The starting design is a nanobody against the plasmid stabilization system protein ParE from Pedobacter, and it sits on a largely helical face of the target, mostly through its CDR2 loop.

Target sequence: MELSVSFSEEAYETLFAIGVFLEDSWGYEYANKFINSVYQKIDLVAIQPFIYEPISLDNNVRKGVISKFTSFYYQVYEKEIRILFFFDNRQEPLIT

Starting nanobody: DVQLVESGGGLVQPGGSLRLSCAASGFSISNYVMGWFRQAPGKEREFIGAISKSGHFTNYAISERGRFTISRDNSKNTLYLQMNSLRPEDTAVYYCAAIESRGWMVGDESNVDYWGQGTLVTVSS

In silico complex, binder last:
Amino acid sequence: MELSVSFSEEAYETLFAIGVFLEDSWGYEYANKFINSVYQKIDLVAIQPFIYEPISLDNNVRKGVISKFTSFYYQVYEKEIRILFFFDNRQEPLIT
Amino acid sequence: DVQLVESGGGLVQPGGSLRLSCAASGFSISNYVMGWFRQAPGKEREFIGAISKSGHFTNYAISERGRFTISRDNSKNTLYLQMNSLRPEDTAVYYCAAIESRGWMVGDESNVDYWGQGTLVTVSS
């Protein structure tokens, strides 16, 4: 089963912010390769939406992995996955 | 003396088009992510879109995708907003913004270093 994909406003904003950060740090070619990797992973999750377990009981949010630096958060609906936002720990490392 | 000055606002018919400009002085926009925001009467200021320093990456609010286009000319130190298919609900004061790219949320107003004074766009028959 392959689901359609939608992005929240925050997903667009956070992906843009990561792209800007990577381009500023390592140039356009590096940032563009990262963007391609994001879409390749999203395509995989659209085919295998349950590959990652939920991290929240209330809203069925799942955490997917792009790389050791970058994660994305998504929900699964009957006919679509909804990308909620991206997070890259190089900009603001989590201290939890 | 740092300044952002928007221009090109005015009265336009529904379905019309308008191009806004934002001229910067006292600093170079080439060092900033640039953005557009608007505020309708009685509403909170809302994000329209942003463009990276190089112009290679753009982001638009979902409600505005396909109608508005952001561009920049770093050699003229100027940001642009092309607005098409205008509707009465687009009536607002439009602000340009210089955003220092160091956070997660580029469209967040807390990351804006410099604001323009705003230009009024009225969409009415």

With each chain numbered sequentially, binder residues V33, A50, F57 and N59 gather around target F16. Nearby, binder K53 forms a salt bridge with target D24, binder S54 hydrogen-bonds to target E23, and binder H56 lies against target Y28. The nanobody's framework residues I62 and R65 meet target E9 and Y12, respectively.

All structures and outcomes here come from computation, not from experiment. Each candidate is compared with the parent sequence, meaning the best design up to that point.

## Candidate 1: position 57

Replacing F with L at position 57, in CDR2, is predicted to improve binding greatly. The phenylalanine touches target F16, G19, E23 and A31, while leucine keeps F16 and G19, and binder S52 gains a hydrogen bond to target E23. The smaller side chain may preserve the useful hydrophobic contact while leaving room for that bond. This becomes the parent sequence.

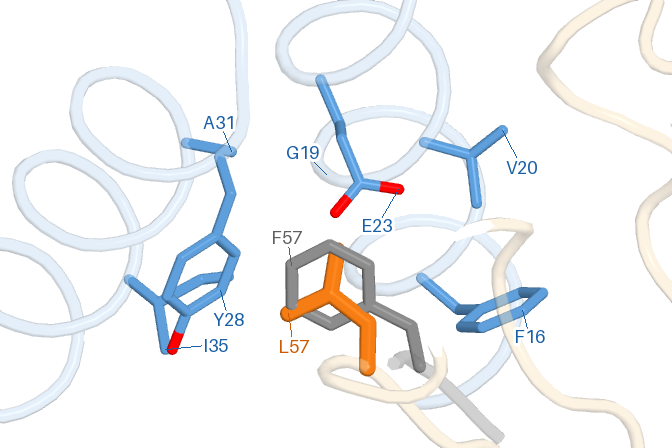
F to L at position 57, with the old side chain in gray, the new one in orange, and target residues including F16, G19 and E23 in blue. Only one of the repeated predictions is pictured each time, with dashes for its possible hydrogen bonds; the text goes by what most predictions agree on, which may be fewer bonds.

## Candidate 2: position 58

T to V at position 58 leaves predicted binding about the same. Either CDR2 side chain only grazes target F16, so the hydroxyl seems to matter little. Binder V106 trades target F16 for E13, and the parent sequence is kept.

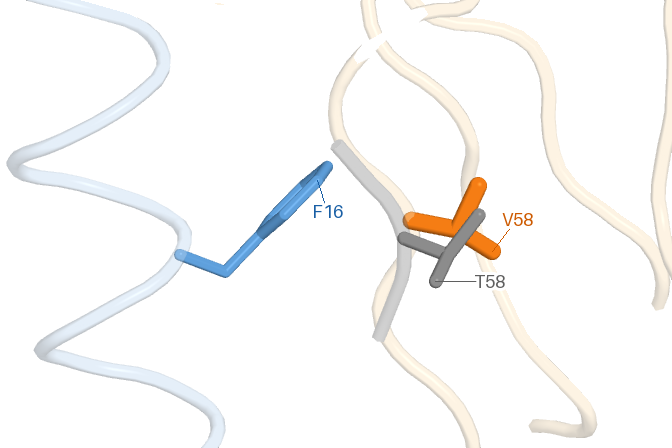
T to V at position 58, beside target F16.

## Candidate 3: positions 51 and 57

Together, I to V at position 51 and L to W at position 57 are predicted to impair binding. Position 51, also in CDR2, stays at the fringe of target F16. Tryptophan reaches target Y28, A31, N32 and I35 and hydrogen-bonds to E23, but binder S52 loses its own bond to that glutamate and binder A50 leaves target F16. The large ring may disturb its neighbours, though neither replacement is tested alone.

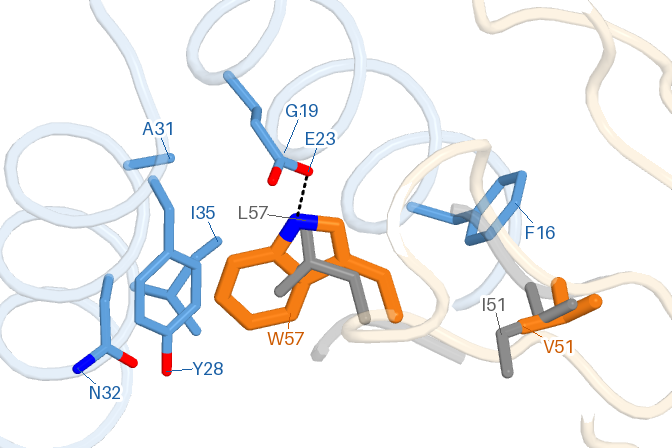
L to W at position 57 and I to V at position 51, with target F16, E23, Y28 and N32.

## Candidate 4: position 54

S to Y at position 54 is predicted to impair binding severely. Serine's hydrogen bond to target E23 gives way to a ring resting against E23 and Y28, and the nanobody shifts. Binder K53 and H56 pick up bonds to target E23, but binder I62 loses contacts with target S8, E9 and Y12. Accommodating the ring apparently costs the framework part of its hold.

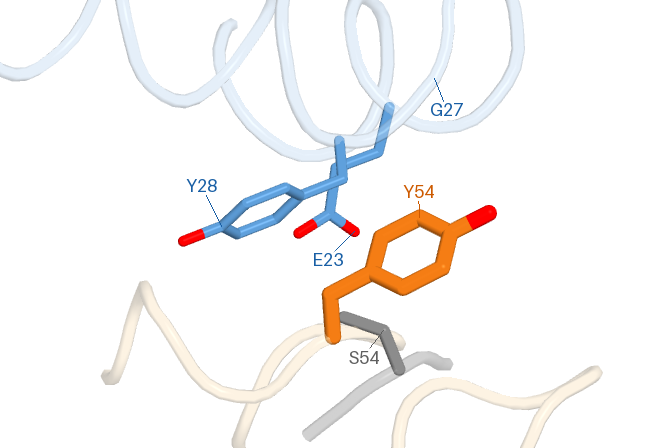
S to Y at position 54, near target E23, G27 and Y28.

## Candidate 5: positions 54 and 57

Pairing S to D at position 54 with L to I at position 57 brings a large predicted loss of binding. Isoleucine still covers target F16 and G19, while aspartate places a negative charge beside target E23. Repulsion is a plausible cause, despite a new salt bridge from binder R102 to target E92, but the two replacements cannot be separated.

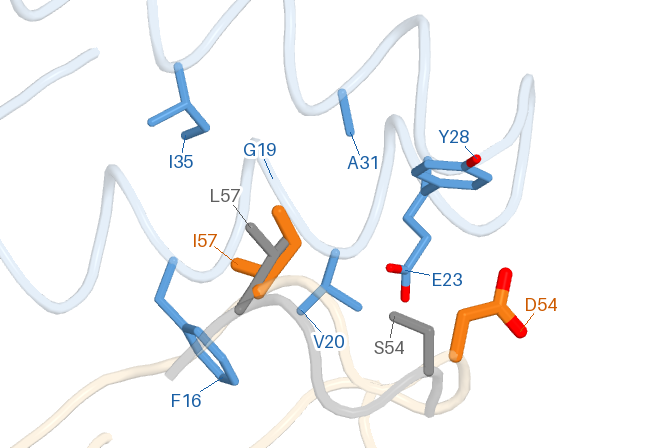
L to I at position 57 and S to D at position 54, with target F16, G19 and E23.

## Candidate 6: position 57

L to Y at position 57 is predicted to impair binding. Tyrosine adds contacts with target E23, Y28, A31 and I35 and bonds to the backbone of target N32. Yet the bond from binder S52 to target E23 is absent, as it is with phenylalanine and tryptophan. A wider footprint does not seem to repay what an aromatic ring displaces here.

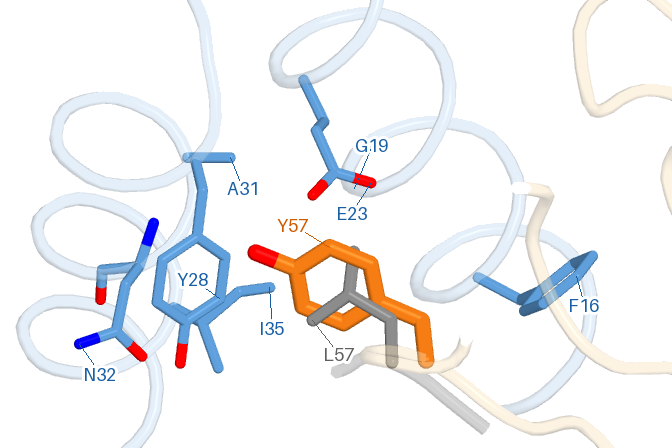
L to Y at position 57, among target F16, E23, Y28, N32 and I35.

## Candidate 7: position 59

With N to Q at position 59, in CDR2, predicted binding weakens. Glutamine retains asparagine's contacts with target Y12 and F16 and adds E13, so the contacts offer no clear explanation.

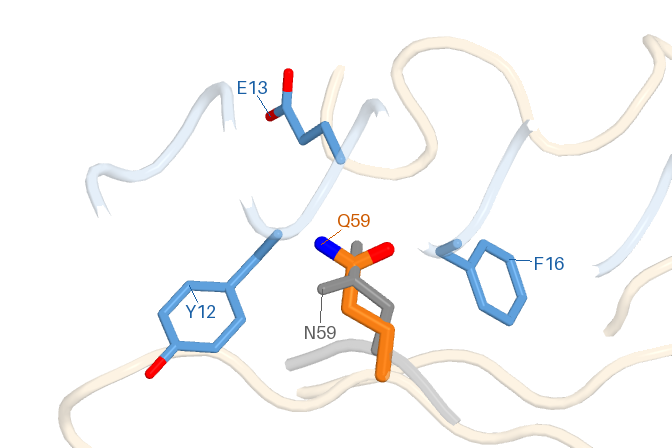
N to Q at position 59, with target Y12, E13 and F16.

## Candidate 8: positions 51 and 102

I to Y at position 51, combined with R to S at position 102 in CDR3, is predicted to impair binding sharply. Neither position has much contact with the target before or after. Binder V33 loses target V20 while binder S54 engages target E23 more closely, suggesting an indirect effect that this pair cannot assign to either replacement.

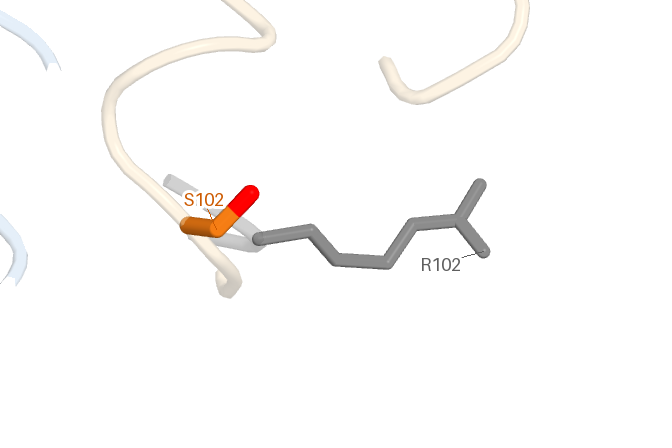
R to S at position 102, with no target residue near enough to draw.

## Candidate 9: position 33

In CDR1, V to W at position 33 is predicted to impair binding greatly. Valine fits against target F16 and V20, whereas the tryptophan variant cannot be placed reliably on the target. The indole is probably too large for this central spot.

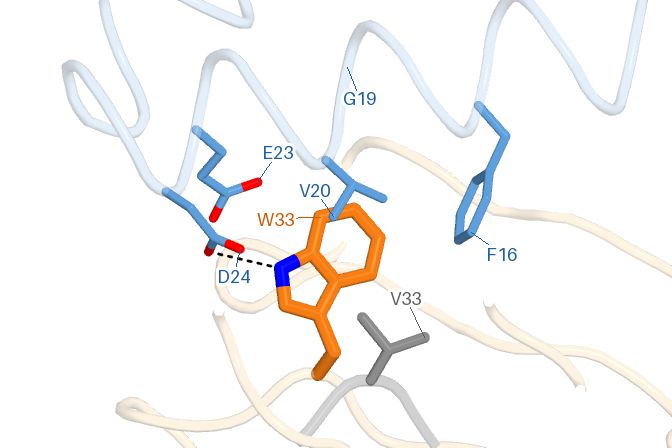
V to W at position 33, with target residues including F16 and V20.

## Candidate 10: position 57

Predicted binding falls steeply with L to T at position 57. Leucine covers target F16 and G19, but the threonine variant has no dependable modelled arrangement. A shorter, more polar side chain may be unable to fill that hydrophobic space, so simply going smaller is not the lesson of this position.

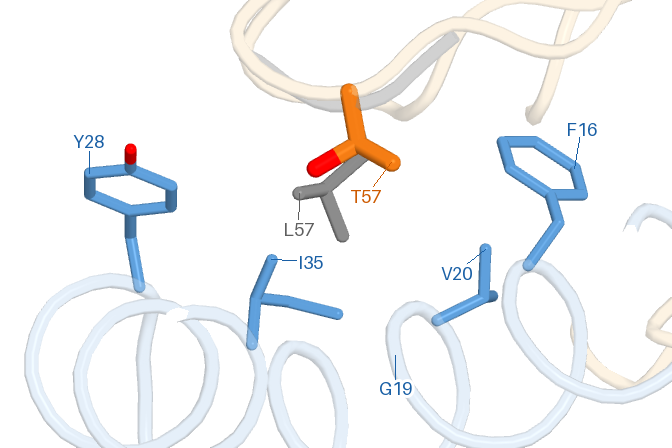
L to T at position 57, laid onto the parent sequence's pose near target F16, G19 and V20.

## Candidate 11: position 51

On its own, I to Y at position 51 is predicted to impair binding severely. The isoleucine hardly meets target F16, yet with tyrosine the nanobody's placement becomes uncertain. Position 51 may support the shape of CDR2 from within. This replacement could also account for the loss in candidate 8.

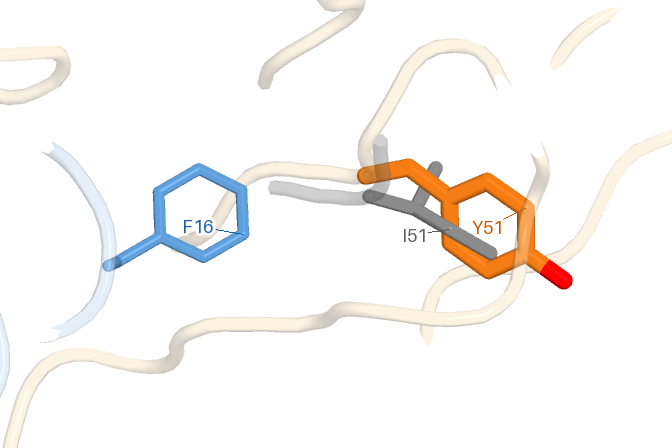
I to Y at position 51, beside target F16.

## Candidate 12: position 59

N to M at position 59 produces a large drop in predicted binding. Methionine keeps target Y12 and F16 and reaches L15, but the nanobody moves. Although other contacts form, binder K53 loses its salt bridge to target D24 and binder V33 leaves target V20. Both longer side chains tried here fare worse, suggesting that compact asparagine suits the space.

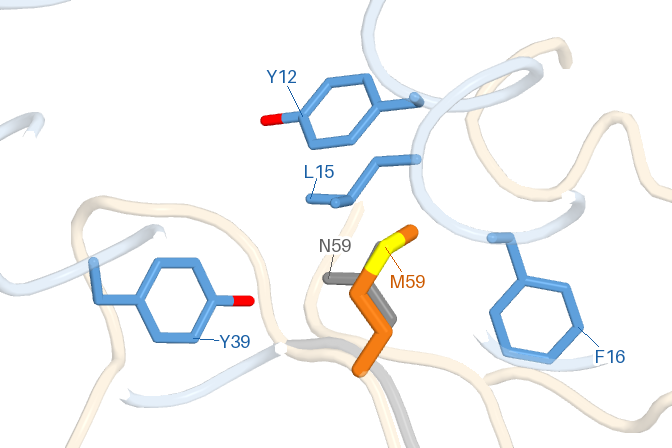
N to M at position 59, with the old binder laid onto the new pose beside target Y12, L15, F16 and Y39.

## Candidate 13: positions 57 and 103

L to V at position 57 and G to E at position 103 are jointly predicted to impair binding greatly. In the parent sequence, leucine rests on target F16 and G19, and the CDR3 glycine skims target A17 and Q91. The variant yields no trustworthy complex. Valine may be too short, or glutamate may fit poorly where glycine sits, and either could be responsible.

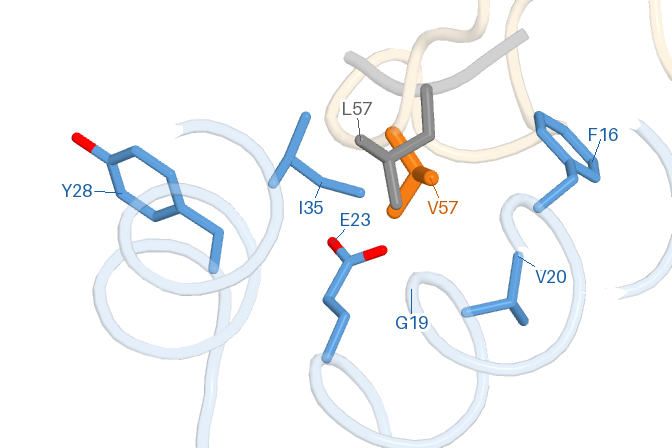
L to V at position 57, with target residues including F16, G19 and E23.

## Candidate 14: positions 101 and 105

S to L at position 101 and M to R at position 105, both in CDR3, are predicted to improve binding. Leucine exchanges serine's hydrogen bond to target D24 for nonpolar contact with target A17 and V20. Arginine only brushes target E13, where methionine has no consistent contact. Extra hydrophobic burial is a likely benefit, although a positive charge near glutamate could also help, and neither is isolated. Both replacements enter the parent sequence.

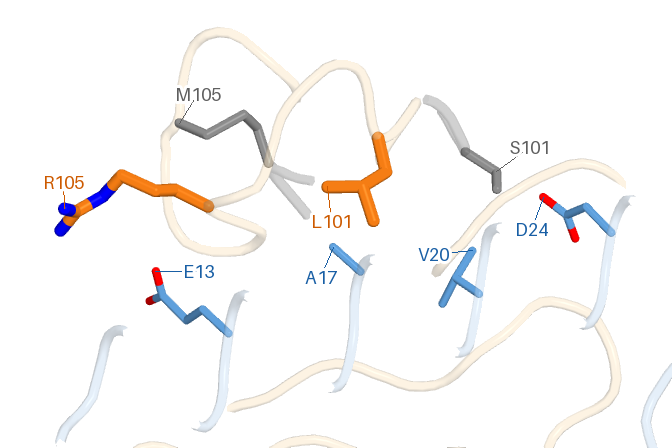
S to L at position 101 and M to R at position 105, with target E13, A17, V20 and D24.

## Candidate 15: position 51

I to R at position 51 is predicted to impair binding. Contact with target F16 stays marginal, and CDR3 gains contacts with target E10 and E13, but binder S52 loses its bond to target E23. This again fits a supporting role for isoleucine within CDR2.

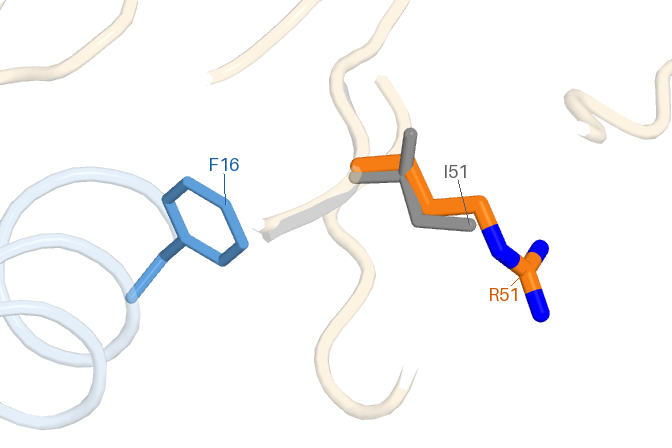
I to R at position 51, beside target F16.

## Candidate 16: position 107

G to S at position 107, in CDR3, is predicted to improve binding. Glycine scarcely reaches target E13, whereas serine makes both a backbone and a side-chain hydrogen bond with it. A small hydroxyl donor is a natural partner for a carboxylate and may help secure the loop. Binder S54 also gains a backbone hydrogen bond with target E23. The replacement is carried forward.

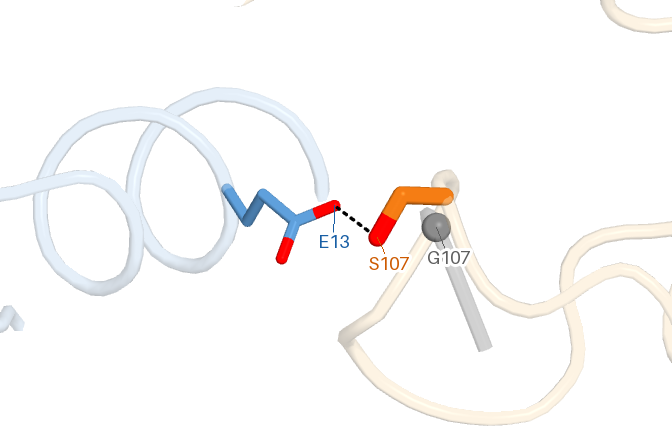
G to S at position 107, beside target E13.

## Candidate 17: position 52

S to R at position 52 weakens predicted binding. In place of serine's hydrogen bond to target E23, arginine forms a salt bridge with it and also contacts target F16, G19, V20 and N32. However, packing is lost between binder K53 and target D24, binder L57 and target G19, and binder I62 and target S8. The charge is complementary, but the bulk may unsettle the surrounding fit.

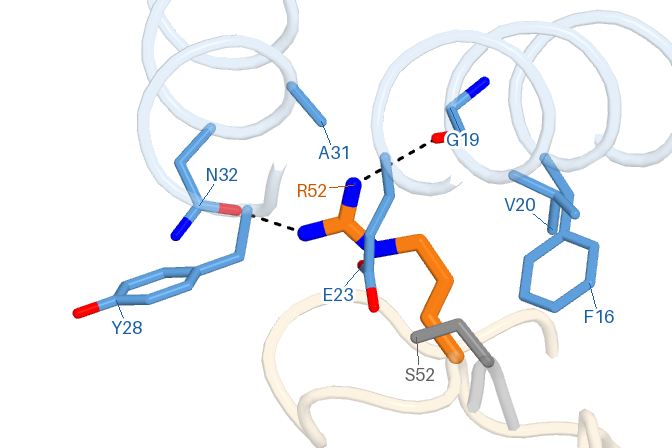
S to R at position 52, among target F16, G19, V20, E23 and N32.

## The best design and what ParE favors

Candidate 16 ranks highest, with predicted binding far better than that of the starting design. It carries F to L at position 57, S to L at position 101, M to R at position 105 and G to S at position 107.

Final sequence: DVQLVESGGGLVQPGGSLRLSCAASGFSISNYVMGWFRQAPGKEREFIGAISKSGHLTNYAISERGRFTISRDNSKNTLYLQMNSLRPEDTAVYYCAAIELRGWRVSDESNVDYWGQGTLVTVSS

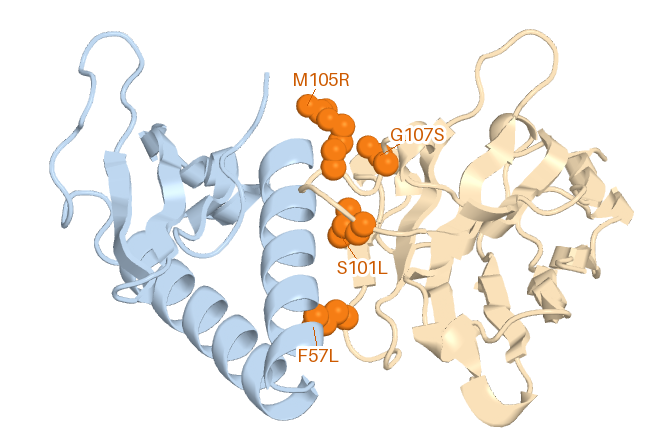
The whole final complex, with the target in pale blue, the binder in pale orange and the side chains that differ from the start as orange spheres.

The predictions favor closely fitted nonpolar side chains over target F16, A17, G19 and V20, supplied by binder V33, A50, L57 and L101. Leucine is the best residue tried at position 57. Around this centre, they favor small hydrogen-bond donors facing glutamates, with binder S52 and S54 at target E23 and binder S107 at target E13, while binder K53 pairs with target D24. Binder N59, I62 and R65 cover target Y12, binder H56 meets target Y28, and binder W104 and V106 lie against target E13, though of these only N59 is varied.

The predictions disfavor aromatic rings or threonine at binder position 57, bulky residues at 33, 52 and 54, longer side chains at 59, and tyrosine or arginine in place of I51. A negative charge beside target E23 is probably also best avoided. On this surface, a side chain that preserves its neighbours' interactions tends to fare better than one that merely touches more of the target.